Reading a nanobody interface on the TnpV protein

The target, TnpV protein from Bacillaceae: MVDYTMKEDGNLYPDIVNQNTSPLGTFGKQAMTYLQENNPLKFQEMKLQGNLMEKLQEIDNLAKEKVIMLMKELEEKNPISKTEDTLLKTKHKNQLKMQAEEIVMKEYVLPTIQ

The starting binder, a nanobody (VHH) of 119 residues: EVQLQESGGGLVQAGGSLRLSCAASGRTFSIIAMGWFRQAPGKEREFVAEILLRGGFTYYADSVKGRFTISRDNAKNTVYLQMNSLKPEDTAVYYCAAFVSGRIFEPYWGQGTQVTVSS

This is the structural model for those sequences.
């Protein structure tokens, strides 16, 4: 679980012990592409302010956390039948993860960068 | 801007229930998610529950899963937190948060409502 700290400006900042400063993950890359294609002026503004990559990494990290939490909910609402077949369990879990990623991308990530 | 008003806090015995409400007003069309956070004395504010307003998807912190339920009123910009099987460790000030497009790291916060669970 990643905790959040509210700073003096009233904004939430993730308390990530091992914050990733590497290249973006999937959500960050998709957010960057969407921004370039759909709001190029905002993209250039963020580049000029020098905070584009930091903001995209923050989106990437938050989105990953939300997928994890949403997966728990989806698994509860869509339990696999009692089975010992590991392949069926893996396919079911992968299907739910894809659903969770789509929900987070469409309902959380993309609205945030518009 | 967006303004949030929490209500429903109070004193309750362990094992009891409370229902928190958070009404949003102002520029509510931009809200994409609403949620609850809590802060106990001497601790950092922690996530409790969130609802995505478009699809109605919900998710919870592990510590409250199965006991708390977040929901919304379709006719109002109001979310609820139904808290069942309360424990003394649930004692905290509960804050409503509204996440708006373009500002997910800068949510709007309510003033908070105290929940006290006695043993």
């Amino acid at each position: 679980m990643v905790d959040y700290t509210m700073k003096e400006d009233g904004n939430l900042y993730p308390d990530i012990v091992n914050q990733n400063t590497s290249p973006l993950g999937t959500f960050g890359k998709q957010a960057m592409t969407y921004l370039q294609e759909n709001n190029p002026l905002k993209f250039q503004e963020m580049k000029l302010q020098g905070n584009l990559m930091e903001k995209l990494q923050e989106i990437d990290n938050l989105a990953k956390e939300k997928v994890i939490m949403l997966m728990k909910e989806l698994e509860e609402k869509n339990p696999i039948s009692k089975t010992e077949d590991t392949l069926l369990k893996t396919k079911h879990k992968n299907q739910l993860k894809m659903q969770a990623e789509e929900i987070v991308m469409k309902e959380y990530v993309l609205p945030t960068i518009q | 801007e967006v303004q949030l008003q929490e209500s429903g806090g109070g004193l309750v015995q362990a094992g009891g229930s409370l229902r928190l409400s958070c009404a949003a007003s102002g520029r509510t069309f931009s809200i994409i998610a609403m949620g609850w956070f809590r802060q106990a004395p001497g601790k950092e504010r922690e996530f409790v529950a969130e609802i995505l307003l478009r699809g109605g998807f919900t998710y919870y912190a592990d510590s409250v899963k199965g006991r708390f339920t977040i929901s919304r009123d379709n006719a109002k910009n109001t979310v609820y937190l139904q808290m069942n099987s309360l424990k003394p460790e649930d004692t905290a000030v509960y804050y409503c948060a509204a996440f708006v497009s373009g500002r997910i790291f800068e949510p709007y916060w309510g003033q908070g409502t105290q929940v006290t669970v006695s043993s």

The site was almost entirely helical and mixed hydrophobic and charged side chains. In the starting design, the binder's CDR1 lay against target Y108 and P111, CDR2 and the nearby framework covered target K66 to E76 along with I103 and E107, and CDR3 reached target E58, I59, L62 and T112. Residues are numbered sequentially along each chain, with no antibody numbering scheme. Every structure and binding effect described here was computed, and none was measured. Each variant made one change to the binder and was compared with the current lead, the best design up to that point.

F29→S, in CDR1, ranked higher than the starting design. Neither side chain kept a steady contact with the target, but elsewhere binder F99 gained contact with target Y108, and binder S101 with target P111. Removing the bulky ring may have let the neighbouring CDR3 settle differently, an indirect effect. This variant became the current lead.

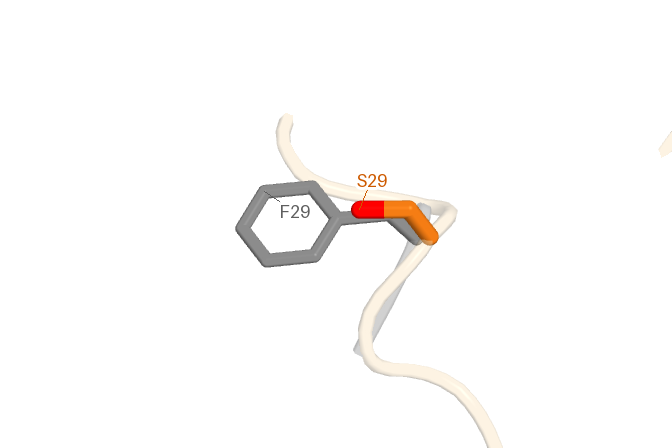
F29→S, with the old side chain in gray and the new one in orange; target residues, blue in these close-ups, are too distant to appear here. These views use one predicted model apiece and draw its polar contacts as dashes; the description keeps to bonds found in a majority of the models.

I32→L, also in CDR1, was predicted to be strongly deleterious. The isoleucine had rested against target Y108 and P111, whereas the leucine variant had no reliable placement on the target. The two side chains are equally large, but isoleucine branches at the beta carbon and leucine one carbon further out, so shape probably mattered.

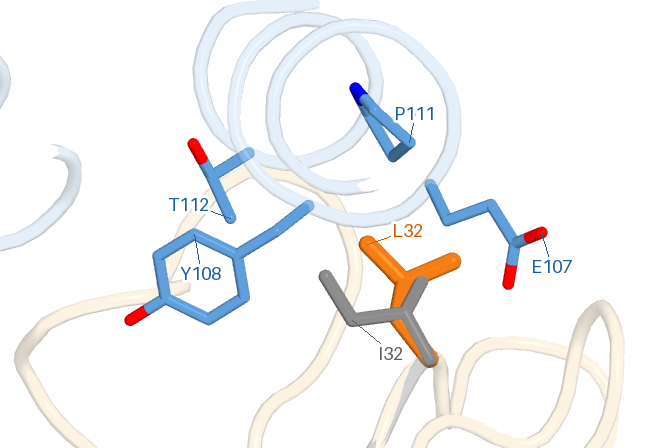
I32→L overlaid on the earlier design's pose, with target E107, Y108, P111 and T112.

G102→P, in CDR3, made the nanobody much less likely to bind, by the model. The glycine had formed backbone-to-backbone hydrogen bonds with target P111 and T112, and with proline no trustworthy complex emerged. Such bonds bring two main chains very close, plausibly leaving no room for a side chain. Proline also lacks an amide hydrogen to donate.

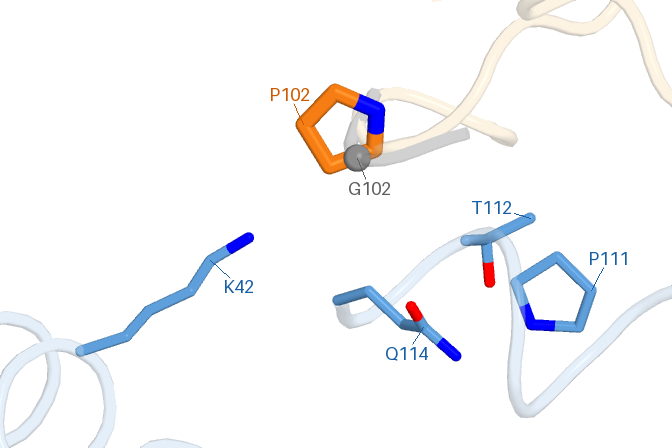
G102→P overlaid on the earlier design's pose, with target K42, P111, T112 and Q114.

F57→N, in CDR2, ranked far lower. The phenylalanine ring had lain across target L70, I103 and E107, and without it the binder's position became uncertain. A small polar amide is presumably a poor cover for a patch built largely from leucine and isoleucine.

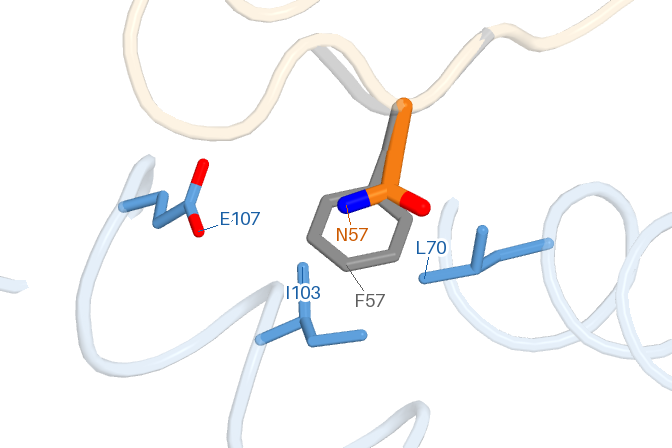
F57→N overlaid on the earlier design's pose, with target L70, I103 and E107.

G102→A was predicted to be highly deleterious. The glycine's backbone pairing with target P111 and T112 again gave way to an uncertain pose. Alanine keeps its amide hydrogen and adds only a methyl group, so crowding, or a backbone shape that favors glycine, explained the two results better than a missing donor.

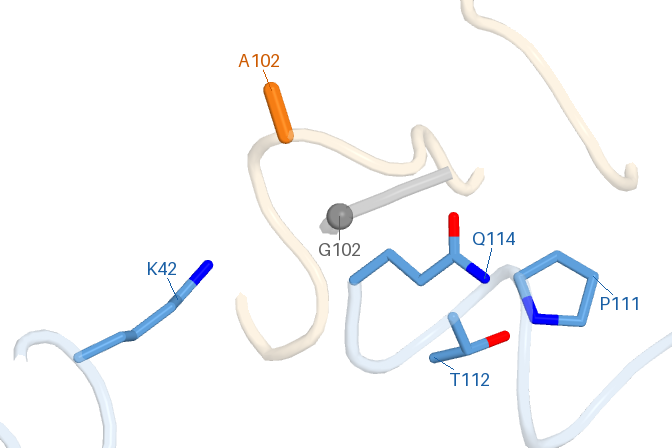
G102→A, with target K42, P111, T112 and Q114.

With G102→S, the design ranked far below the current lead. Serine offered a hydroxyl near target P111 and T112, yet the model could not place the binder with confidence. Cyclic, nonpolar and polar replacements had fared alike, suggesting that the position needed the absence of a side chain. G102 stayed.

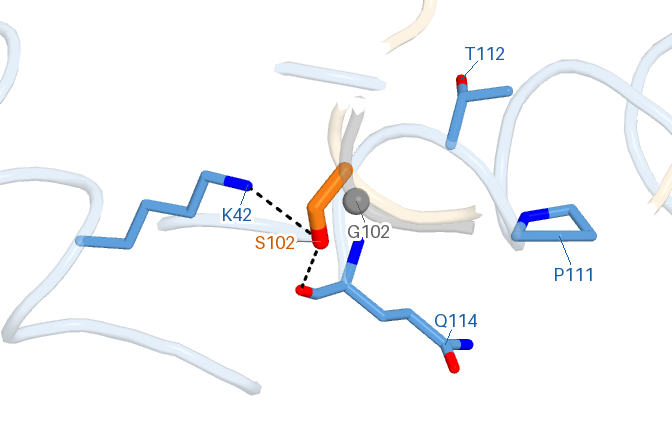
G102→S, with target K42, P111, T112 and Q114.

Y59→R, in CDR2, was much less likely to bind, by the model. The tyrosine had hydrogen-bonded to target K66 and leaned on K66, M69 and L70, while the arginine variant yielded no dependable pose. Trading a flat aromatic ring for a flexible cation probably spoiled that packing, and would also have set a positive charge beside the target's lysine.

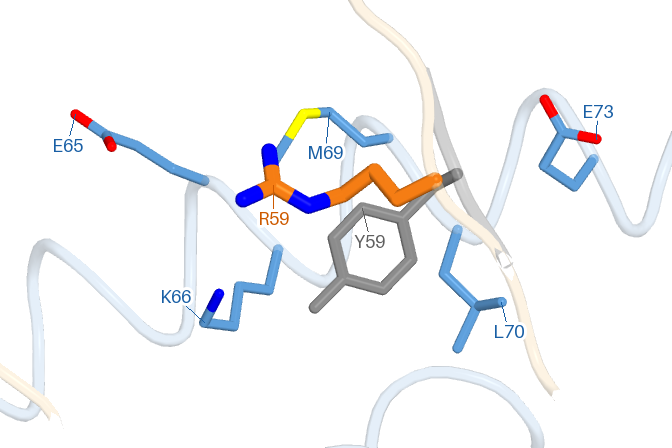
Y59→R overlaid on the earlier design's pose, with target E65, K66, M69, L70 and E73.

S101→G, in CDR3, ranked much lower. Serine had sat against target P111, whereas glycine only grazed P111 and Q114. Binder Y59 also lost its hydrogen bond to target K66, though binder I32 gained contact with target T112 and binder F105 with target K55. These mixed shifts hardly accounted for so large a drop. Two consecutive glycines may have made the loop too flexible.

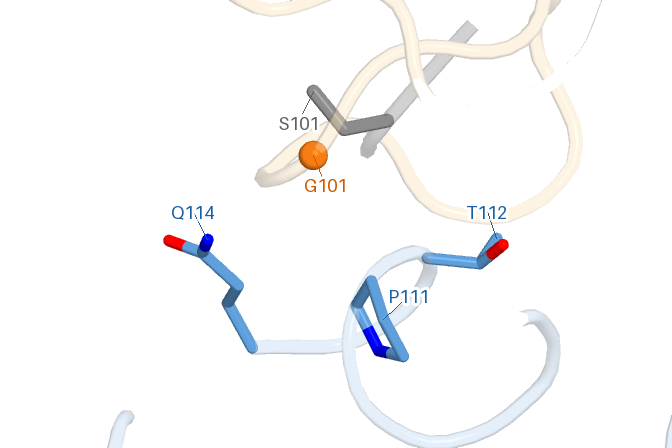
S101→G, with target P111, T112 and Q114.

I104→F, further along CDR3, was predicted to be beneficial. Isoleucine had touched target I59 and T112. The phenylalanine reached target L35, K42, M46 and I113, and the residue formed hydrogen bonds to T112, including one between the backbones. Binder I32 and F105 also gained contact with T112, the latter with a backbone hydrogen bond, while binder S101 lost its contact with target P111. The larger ring seemed to fill a mostly hydrophobic region beyond isoleucine's reach. The current lead now carried F29→S/I104→F.

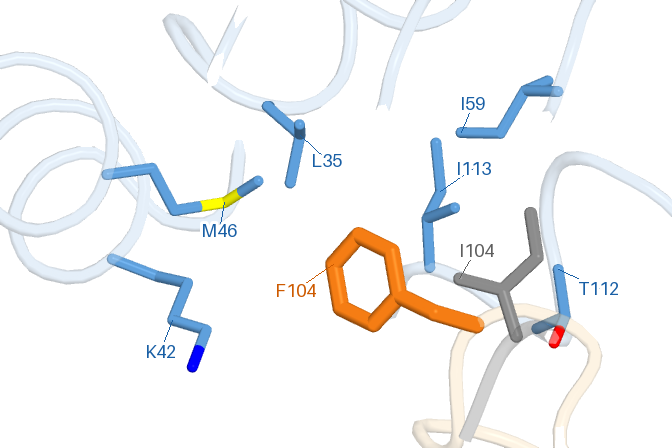
I104→F, with target L35, K42, M46, I59, T112 and I113.

I32→V ranked about level with the current lead. Valine kept the contact with target P111 but gave up Y108 and T112, and binder F104 and F105 each lost a hydrogen bond to T112, at no evident cost. Valine shares isoleucine's beta branch and leucine does not, so branching appeared to matter more than reach. The lead kept I32.

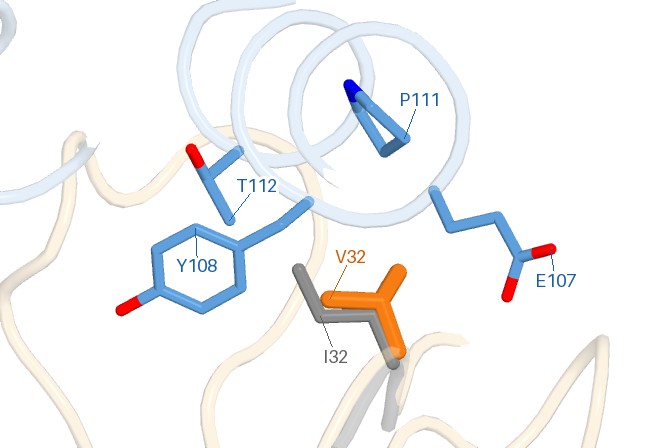
I32→V, with target E107, Y108, P111 and T112.

F57→W was predicted to be neutral. Tryptophan still covered target L70 and I103, and exchanged E107 for L74. Set beside the asparagine result, this suggested that the patch wanted a large hydrophobic ring but was tolerant of its exact outline. The change was not adopted.

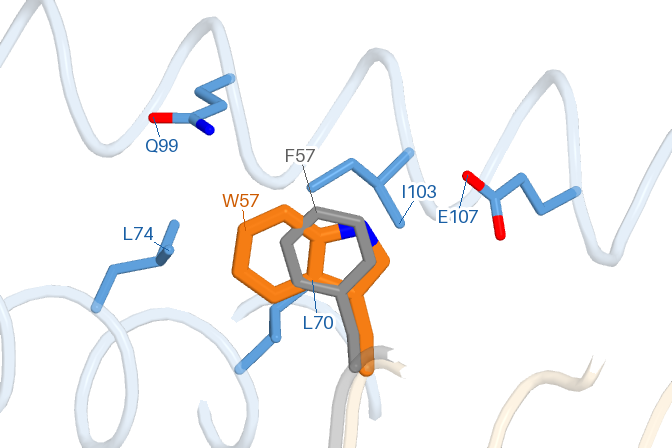
F57→W, with target L70, L74, Q99, I103 and E107.

L52→I, in CDR2, left the design about as likely to bind, by the model, and was not carried forward. Both isomers touched target Y108, although the backbone hydrogen bond from binder G55 to target E107 disappeared. Branching evidently mattered less here than at binder position 32.

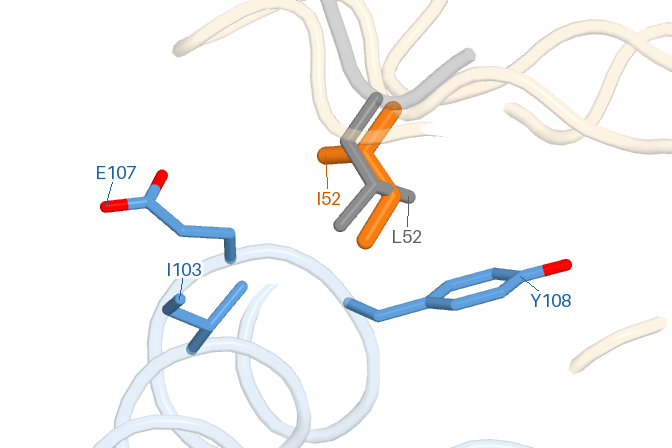
L52→I, with target I103, E107 and Y108.

A33→G, in CDR1, ranked lower. The alanine had met target Y108, and glycine made no lasting contact. Even a methyl group can fill a useful gap beside an aromatic ring, and its removal may also have loosened the backbone. A33 was retained.

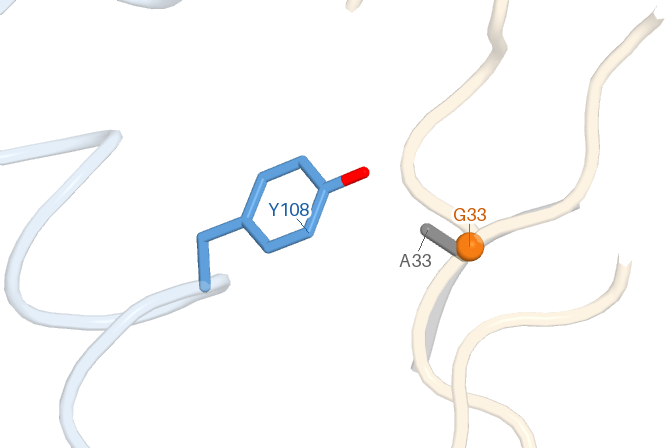
A33→G, with target Y108.

For T58→A, in CDR2, the ranking was essentially unchanged. Threonine had only brushed target L70 and E73, and alanine brushed just E73. Although it lay between F57 and Y59, both sensitive binder positions, this side chain seemed to contribute little. The lead kept its threonine.

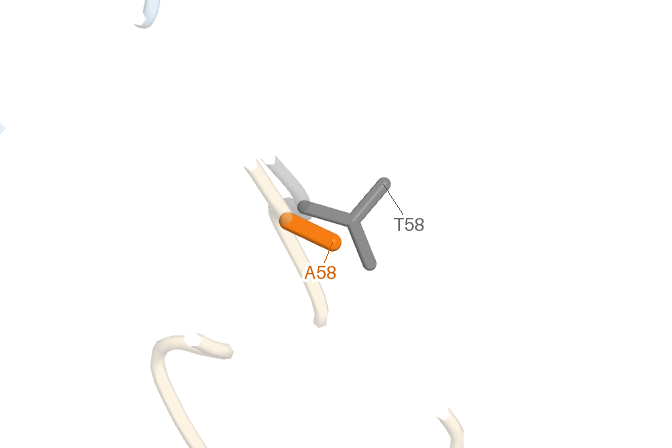
T58→A, with no target residue near enough to be drawn.

F105→V, in CDR3, made the design more likely to bind, by the model. Phenylalanine had contacted target I59, L62, Y108, V109 and T112, with a backbone hydrogen bond to T112. Valine kept only I59 and L62 and added E58, while binder F104 lost target L35. A gain with reduced contact is not explained by the contacts alone; perhaps a compact side chain fitted more easily beside the ring at binder position 104. The change joined the current lead.

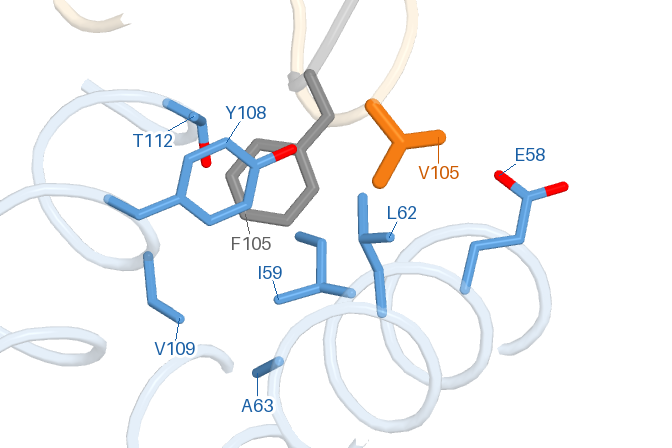
F105→V, with target E58, I59, L62, A63, Y108, V109 and T112.

F57→W, tried on this new lead, ranked about the same as it. Tryptophan again covered target L70, L74 and I103 in place of L70, I103 and E107, and binder F104 gained a backbone hydrogen bond to target Y108. The two rings thus looked interchangeable in both backgrounds, and F57 stayed.

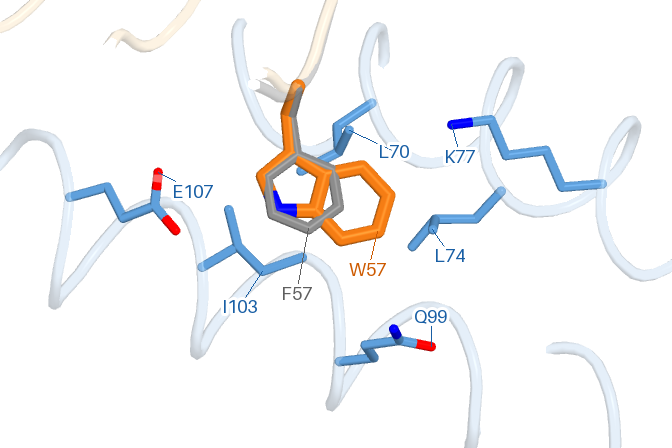
F57→W with the old binder overlaid on the new pose, showing target L70, L74, K77, Q99, I103 and E107.

The best design overall carried F29→S/I104→F/F105→V. It ranked far higher than the start, and its interface was predicted with confidence.

Its sequence: EVQLQESGGGLVQAGGSLRLSCAASGRTSSIIAMGWFRQAPGKEREFVAEILLRGGFTYYADSVKGRFTISRDNAKNTVYLQMNSLKPEDTAVYYCAAFVSGRFVEPYWGQGTQVTVSS

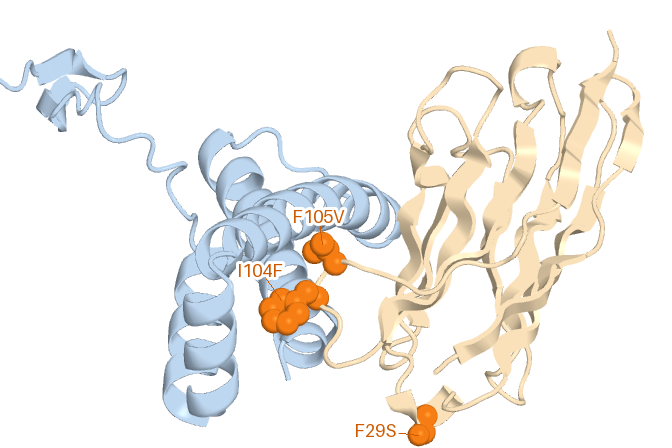
The whole final complex, with the target in pale blue, the binder in pale orange and the side chains that differ from the start as orange spheres.

On this target, the predictions favored a CDR3 that paired its backbone with target T112, as binder G102, R103 and F104 did in the final design. They favored glycine at binder position 102, an aromatic ring at 104 against target K42, M46, K55, I59 and I113, and compact valine at 105 against target E58, I59 and L62. Near target Y108 and P111, they favored a beta-branched hydrophobic residue at binder position 32, with alanine at 33 and serine at 101. The patch around target L70 and I103 suited a large ring at binder position 57, and target K66, M69 and L70 suited tyrosine at 59. Away from the contacts, serine was preferred to phenylalanine at binder position 29.

The final model also held salt bridges from binder E50 to target K66, binder D62 to target K72, binder K65 to target E73 and E76, and binder E106 to target K55, though no variant tested them. Binder positions 52 and 58 tolerated the modest changes tried. The predictions argued against a side chain at binder position 102, leucine at 32, a small polar residue at 57, arginine at 59, and glycine at 33 or 101.